# Fitting a nanobody to a CHC2 zinc finger protein

The target is a zinc finger CHC2-type domain-containing protein from Eubacteriales, possibly just one domain of it: MEQLVMEAMLSMHSIARSHDVFQLTREIPLTDVARRYGLELRRAGSRWLTRCPFHQDNNPSLVLFPDGRWRCFGCQAHGDATDLVSRLFNLRPIEAARQICRDFGLPVNNRPLSSETRRKTEEAARQREIEQAFKADLERIRQRLAMLHRCIFRSLRTPEDYKRLSRLVHAQPLLEYVLDELTSRDPARQVEAWRYARRWFPWVV

The starting binder is a nanobody: QVQLQESGGGLVQPGGSLRLSCAASGTSYLAPHMGWYRQAPGKERELVASILGEYNIKYAESVEGRFTISRDNVKNTLYLQMNSLKPEDTAMYYCRDNVNDSWGQGTQVTVSS

Backbone model:
């Protein structure tokens, strides 16, 4: 799901279909890549921890950062998702990037197709699939945020509730803004609302 | 695509040792996350040992200290060294590629007094 939603965002922000596999791999969350290949992640604030697969380690010393990079503080190995897979599979960087794209279903097209009509047909089919996945994720997020909004509204009955739940009170205007934008007819506004929902309410989505 | 072939099973007395091998073909490299599983008659298949990379290793409690999982990325082969074998270790042992969800055909280990 998250992979398909990221492809929808890429489709809305990029015109060219790139066969640059390194750029495509940067669009996949590092945590998704790590989990796909067997790393067991434990969340610690804005970061994730796991036992390093590259040196003897009884304690989790490998840290995944929000910016898509990782570092093991035990053996000092580090990098991005492509570097992680390169080390795990003992692959050259290009081979690692291709492995990630294959395992996450990303299109890697190294060969020109026979006609512009075929290109347009394949592009249209892929665009429809991405849009459907994005719309499904939008609706899922909207339902969860709407439920949160109702829970906050029901919980604020007395002056003591406003004091006790002050962080939620301060979040109401942003929550209402995001809910309104998620129902916009403008696709660009929906994309931005989707991004805001994930950034500002990650514990809900 | 990835084909896994186990070998090294057989009949052994209690206290004996066996070394299982799992050769991977159809690939240039052994998957980073591999495991050994076993299934005794009438029981569910269970994890024996798994390895992620060279150093992130897990063992079932019943085999820890007796069994050692290892890998040889040059030969694309996964190993299970089984020492101090007990009758309860009798089972069909399977190699699994945990990344591609592929299984080998299995090799029988029988520990009999």
């Amino acid at each position: 799901m998250e992979q398909l939603v990221m492809e929808a965002m890429l489709s809305m922000h990029s015109i060219a279909r790139s066969h640059d596999v390194f750029q495509l791999t940067r669009e996949i969350p590092l945590t998704d890549v790590a989990r796909r290949y067997g790393l067991e992640l434990r969340r610690a604030g804005s970061r994730w921890l796991t036992r390093c697969p590259f040196h003897q380690d009884n304690n989790p010393s490998l840290v995944l950062f929000p910016d898509g990079r990782w570092r093991c503080f035990g053996c000092q190995a580090h990098g991005d998702a492509t570097d992680l897979v390169s080390r795990l599979f003992n692959l050259r960087p290009i081979e690692a990037a291709r492995q990630i794209c294959r395992d996450f279903g990303l299109p890697v097209n190294n060969r020109p197709l026979s006609s512009e009509t075929r290109r347009k047909t394949e592009e249209a089919a892929r665009q429809r699939e991405i849009e459907q996945a994005f719309k499904a994720d939008l609706e899922r997020i909207r339902q969860r945020l709407a439920m949160l909004h109702r829970c906050i509204f029901r919980s604020l009955r007395t002056p003591e509730d406003y004091k006790r739940l002050s962080r939620l009170v301060h979040a109401q205007p942003l929550l209402e803004y995001v809910l309104d934008e998620l129902t916009s007819r403008d696709p660009a506004r929906q994309v931005e609302a989707w991004r805001y929902a994930r950034r500002w309410f990650p514990w809900v989505v | 695509q990835v084909q896994l072939q186990e070998s090294g099973g057989g009949l052994v007395q209690p206290g004996g040792s066996l070394r299982l091998s799992c050769a991977a073909s159809g690939t240039s490299y052994l998957a980073p996350h591999m495991g050994w599983y076993r299934q005794a008659p009438g029981k569910e298949r269970e994890l024996v040992a798994s390895i992620l990379g060279e150093y992130n290793i897990k063992y079932a409690e019943s085999v820890e200290g007796r069994f050692t999982i290892s890998r040889d990325n040059v030969k694309n082969t996964l190993y299970l060294q089984m020492n101090s074998l007990k009758p309860e270790d009798t089972a069909m042992y399977y190699c699994r590629d945990n990344v591609n969800d592929s299984w080998g055909q299995g090799t029988q280990v029988t520990v009999s007094s």

Residues are numbered sequentially along each chain, without an antibody numbering scheme. Every structure and binding outcome here is computed rather than measured.

The site combines helices and loops. The target's helices supply Arg36, Tyr37, Leu88, Phe89 and Gln99, while its loops supply Gly38 to Glu40 and Arg51 to Asp57. In the starting model, the nanobody's first binding loop, CDR1, lies against target Gly38, Leu88, Phe89 and Leu91. CDR2 covers the loops around target Pro53, and CDR3 reaches target Arg36 and Tyr37. Each candidate is built from the running best and compared with it.

## CDR2 and the loop around target Pro53

Gly53Trp replaces a binder glycine that only grazes target Pro53. Predicted affinity decreases, and the candidate cannot be placed on the target with confidence. Glycine takes up little room and permits unusual backbone angles, so tryptophan may either crowd the interface or distort CDR2.

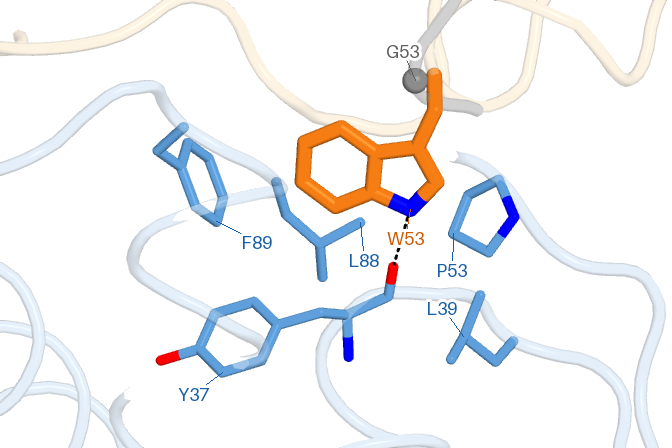
Gly53Trp is shown with the old residue in gray, the new side chain in orange, and target Tyr37, Leu39, Pro53, Leu88 and Phe89 in blue. Throughout, dashed lines are the polar contacts of just the one model drawn; the text follows the consensus of the predictions, so the two can differ.

Binder Tyr55 lies along target Pro53, Phe54, His55 and Gln56, and Tyr55Ile exchanges its ring for a branched aliphatic group. Predicted binding is about the same, so tyrosine stays. Isoleucine packs against target His55 alone. Elsewhere, binder Tyr29 moves from target Leu91 to Gln99 and Asp103, while binder Leu52 loses target Gly38 and binder Asn56 loses its hydrogen bond to the target Arg51 backbone. These gains and losses may cancel.

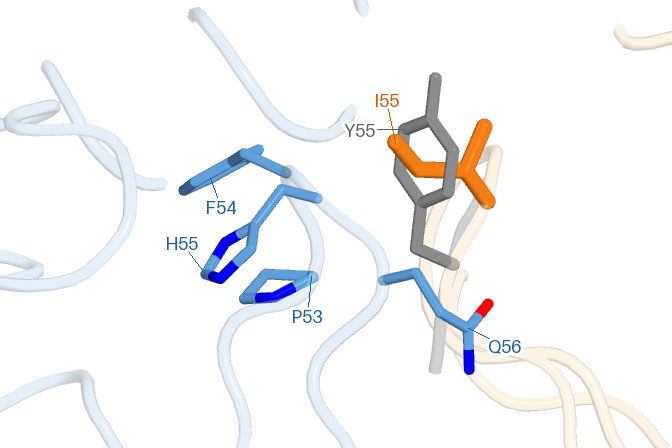
Tyr55Ile is shown beside target Pro53, Phe54, His55 and Gln56.

Tyr55Phe removes only the hydroxyl from the same tyrosine. The candidate performs much like the running best in silico and is set aside. Phenylalanine keeps target Phe54, His55 and Gln56 but loses Pro53, suggesting that the hydroxyl contributes little.

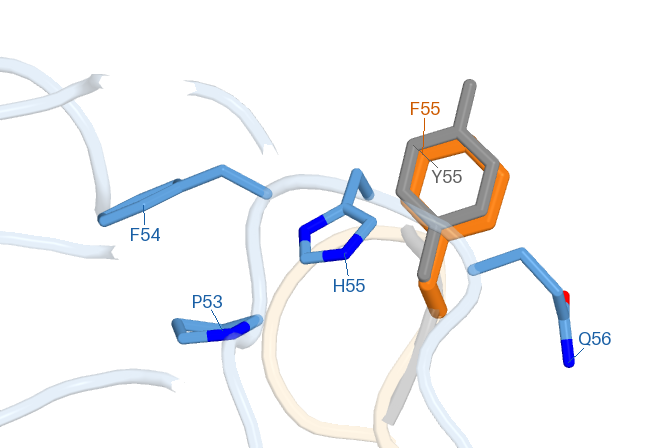
Tyr55Phe appears with target Pro53, Phe54, His55 and Gln56.

Asn56His alters a binder residue that hydrogen-bonds to both the backbone and side chain of target Arg51 and rests against target Pro53. The replacement is predicted to impair binding, and no reliable pose emerges. Histidine can form hydrogen bonds too, but its larger ring probably cannot reproduce the geometry of the small amide.

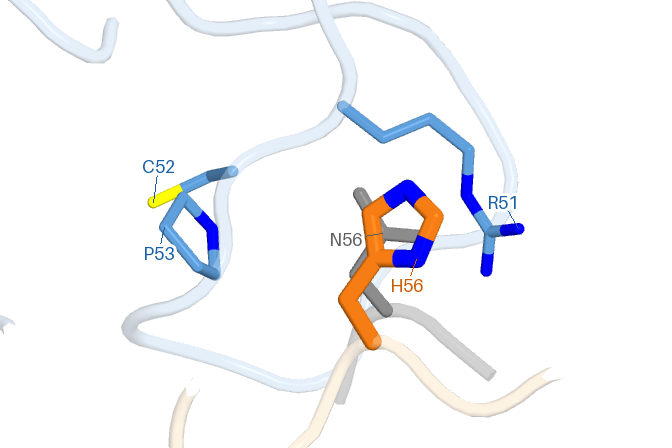
Asn56His is drawn with target Arg51, Cys52 and Pro53.

Binder Leu52 sits against target Gly38, Leu39 and Pro53, and Leu52Trp puts a double ring in its place. This candidate underperforms in silico, with its position on the target uncertain. The space between the two target loops may be too tight for tryptophan.

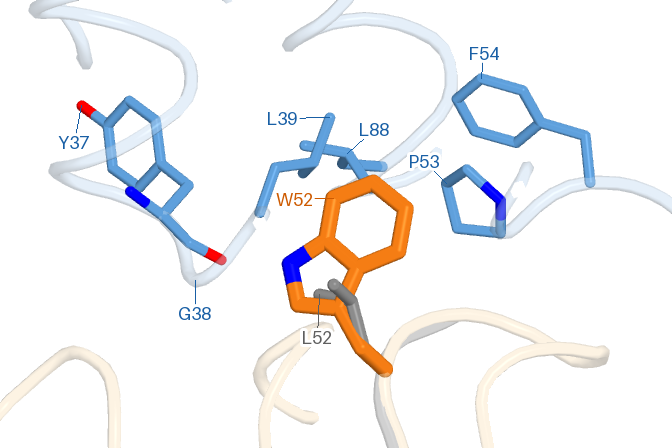
Leu52Trp is laid onto the earlier design's pose, among target Tyr37, Gly38, Leu39, Pro53, Phe54 and Leu88.

Leu52Phe offers those same leucine contacts a single ring. It is predicted to weaken binding and also yields no dependable pose. Both aromatic replacements are hydrophobic, so the likely problem is size or flat shape.

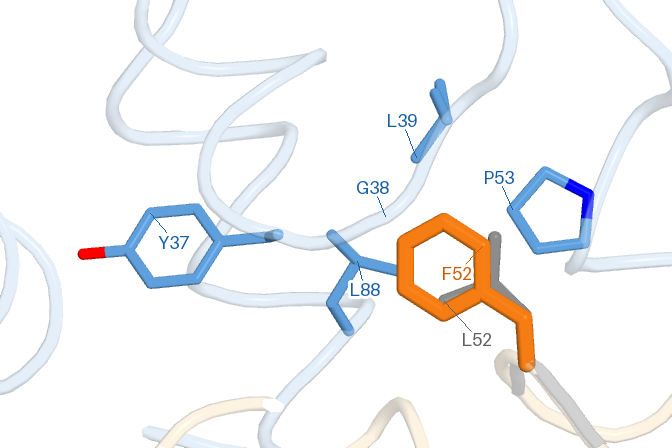
Leu52Phe is superimposed on the earlier design's pose, with target Tyr37, Gly38, Leu39, Pro53 and Leu88.

## CDR2 along target Arg51 to Gln56

Ile57Thr puts a small polar side chain where binder Ile57 just brushes target Arg51. Predicted affinity is essentially unchanged, and the starting design remains the running best. The threonine's backbone hydrogen-bonds to target Arg51, and binder Leu52 and Val99 gain target Leu88 and Phe89, respectively. Extra contacts evidently need not add up to a better prediction.

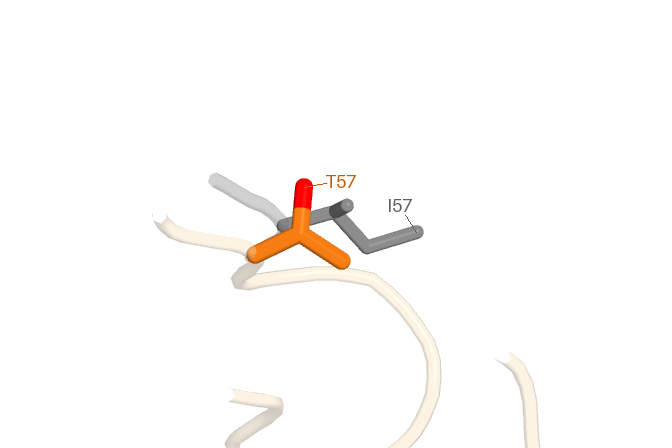
Ile57Thr is shown with no target residue close enough to draw.

Tyr55Arg brings a flexible, positively charged side chain to the binder position that spans target Pro53 to Gln56. Predicted affinity increases, and this candidate becomes the running best. Arginine packs against target Phe54 and His55, and binder Pro32 gains target Tyr37. The other contact shifts match those of Tyr55Ile, so they are unlikely to explain the gain alone. Charge may be the difference: arginine can pair favorably with aromatic rings, and this target loop also carries the acidic Asp57.

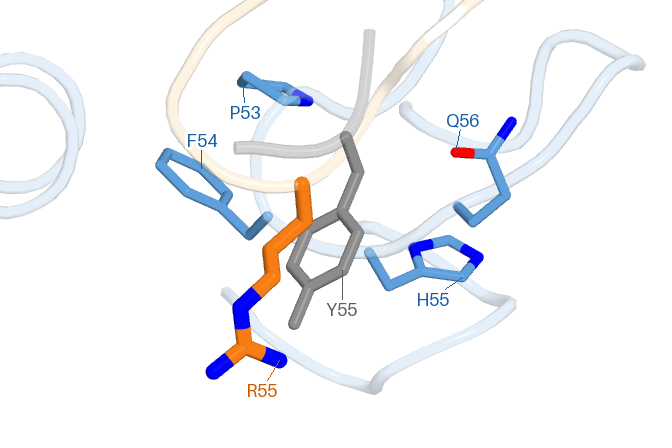
Tyr55Arg is shown against target Pro53, Phe54, His55 and Gln56.

In this new background, binder Ile57 makes a backbone hydrogen bond to target Gln56. Ile57Arg is predicted to strengthen binding, making Tyr55Arg+Ile57Arg the running best. The backbone bond persists, and binder His33 now meets target Glu40. The arginine itself gains no contact, so the reason is unclear, though longer-range electrostatics or a shift in the loop could contribute.

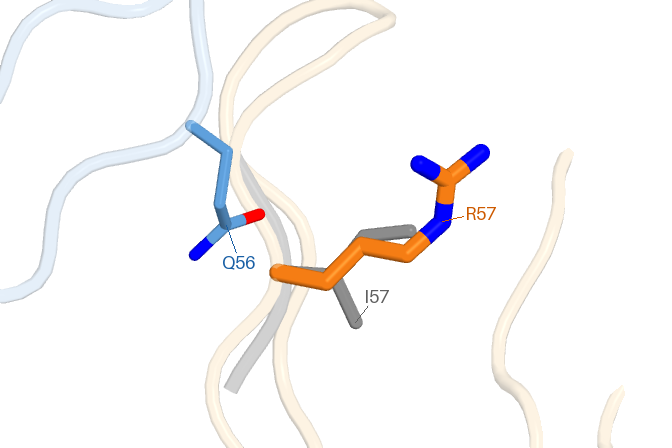
Ile57Arg appears beside target Gln56.

## CDR1 near target Phe89

Leu30Ile moves the branch point of a binder side chain that scarcely reaches target Phe89. The modelled interface deteriorates, and leucine is retained. Isoleucine makes the same marginal contact, which leaves the result unexplained. Branching nearer the backbone might affect the shape of CDR1.

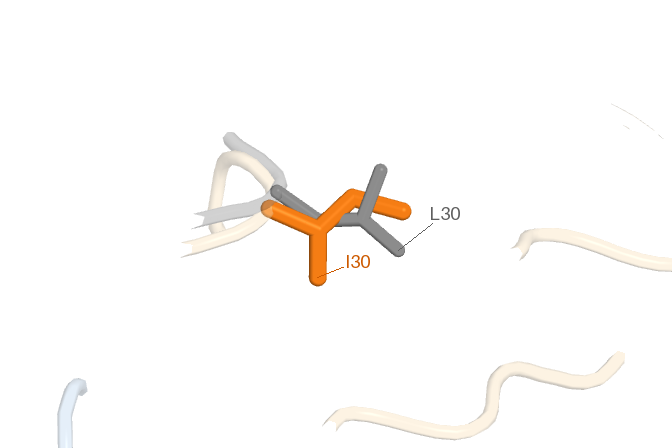
Leu30Ile is drawn without target residues, as none is near enough.

## CDR2 facing target Phe54 and Arg51

Arg55Tyr restores the original binder residue where arginine touches target Phe54 and His55, this time with binder Arg57 present. Predicted affinity decreases sharply, so Arg55 stays. Tyrosine keeps both contacts and adds target Gln56. Several starting contacts return, including the salt bridge from binder Lys58 to target Glu40. However, binder His33 loses its hydrogen bond to the target Gly38 backbone and its packing with Glu40, and binder Leu52 leaves target Arg51. Position 55 may therefore influence how the whole nanobody sits.

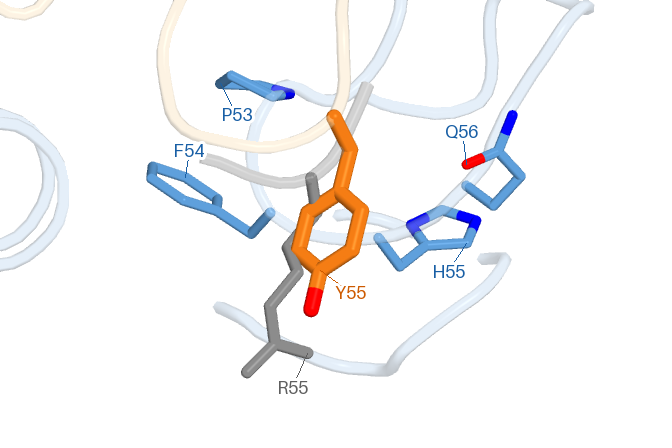
Arg55Tyr is shown with target Pro53, Phe54, His55 and Gln56.

Lys58Asn shortens and neutralizes a binder side chain that lies against target Arg51. The candidate underperforms in silico and is dropped. Asparagine hardly reaches that arginine, and binder Asn56 loses a hydrogen bond to target Asp57. Lysine's length probably helps this part of CDR2 stay seated.

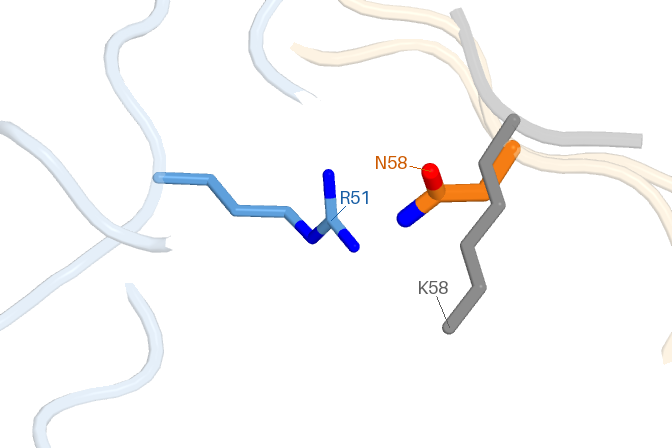
Lys58Asn appears next to target Arg51.

## The target helices and neighboring Pro53

Binder Tyr29 rests on target Phe89 in the running best, and Tyr29Gln trades its ring for a flexible amide. The replacement is predicted to improve binding and joins the two arginines in the running best. Glutamine keeps the packing and hydrogen-bonds to target Gln99. It seems to suit a spot where an aromatic surface adjoins a polar partner.

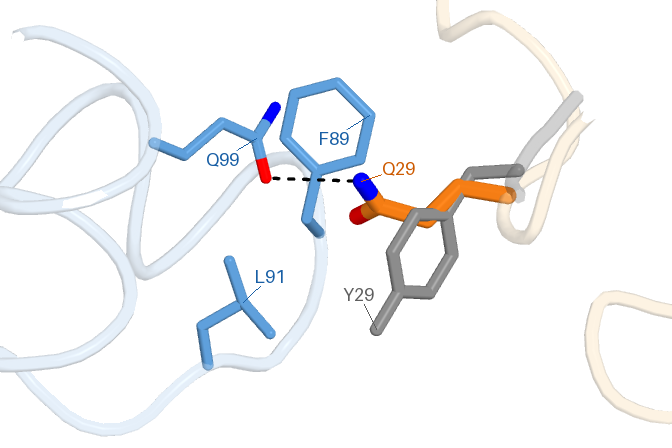
Tyr29Gln is drawn with target Phe89, Leu91 and Gln99.

Glu54Gln removes the charge from a binder residue in only light contact with target Pro53. Predicted affinity decreases, so glutamate remains. The glutamine's backbone hydrogen-bonds to the backbone of target Pro53, a gain that does not explain the outcome. The negative charge may instead help organize a CDR2 now rich in positive residues.

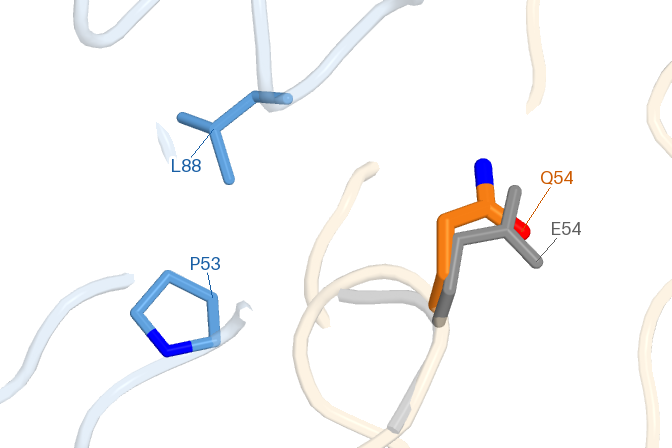
Glu54Gln is shown near target Pro53 and Leu88.

Pro32Leu replaces a binder proline nestled against target Tyr37 and Phe89. The modelled interface deteriorates severely, leaving no trustworthy pose, and proline is kept. Its compact ring packs well against aromatics and restrains the backbone, and leucine probably sacrifices both advantages.

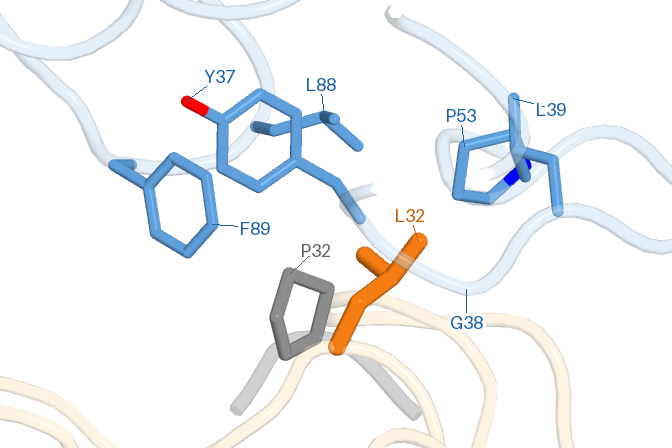
Pro32Leu appears among target Tyr37, Gly38, Leu39, Pro53, Leu88 and Phe89.

## The whole interface

The best design overall is Tyr29Gln+Tyr55Arg+Ile57Arg. It far outperforms the starting nanobody in silico, although its interface is predicted with only moderate confidence.

Its sequence is: QVQLQESGGGLVQPGGSLRLSCAASGTSQLAPHMGWYRQAPGKERELVASILGERNRKYAESVEGRFTISRDNVKNTLYLQMNSLKPEDTAMYYCRDNVNDSWGQGTQVTVSS

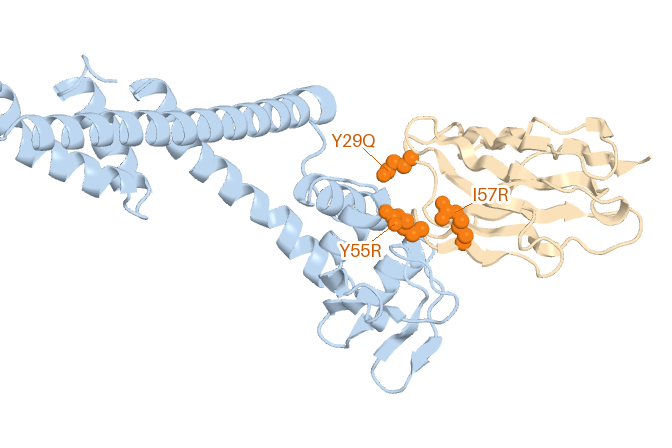
The final complex shows the target in pale blue and the binder in pale orange, with side chains that differ from the start as orange spheres.

Against the target's helices, the predictions favor a compact proline at binder position 32, beside target Tyr37 and Phe89, and a glutamine at 29 that can both pack and hydrogen-bond. Binder Val99 also meets target Tyr37, and binder His33 engages target Gly38 and Glu40, but neither has been varied.

Along the target's loops, the predictions favor leucine at binder position 52 and asparagine at 56, whose hydrogen bonds reach target Arg51 and Asp57 and the backbones of Cys52 and His55. They also favor long, positive binder side chains at Arg55, Arg57 and Lys58, with the acidic Glu54 retained.

The binder changes they disfavor most are leucine at 32 and a return to tyrosine at 55. They also argue against bulky rings at 52, 53 or 56, a short neutral side chain at 58, and even the conservative Leu30Ile and Glu54Gln, at positions that have little direct contact with the target.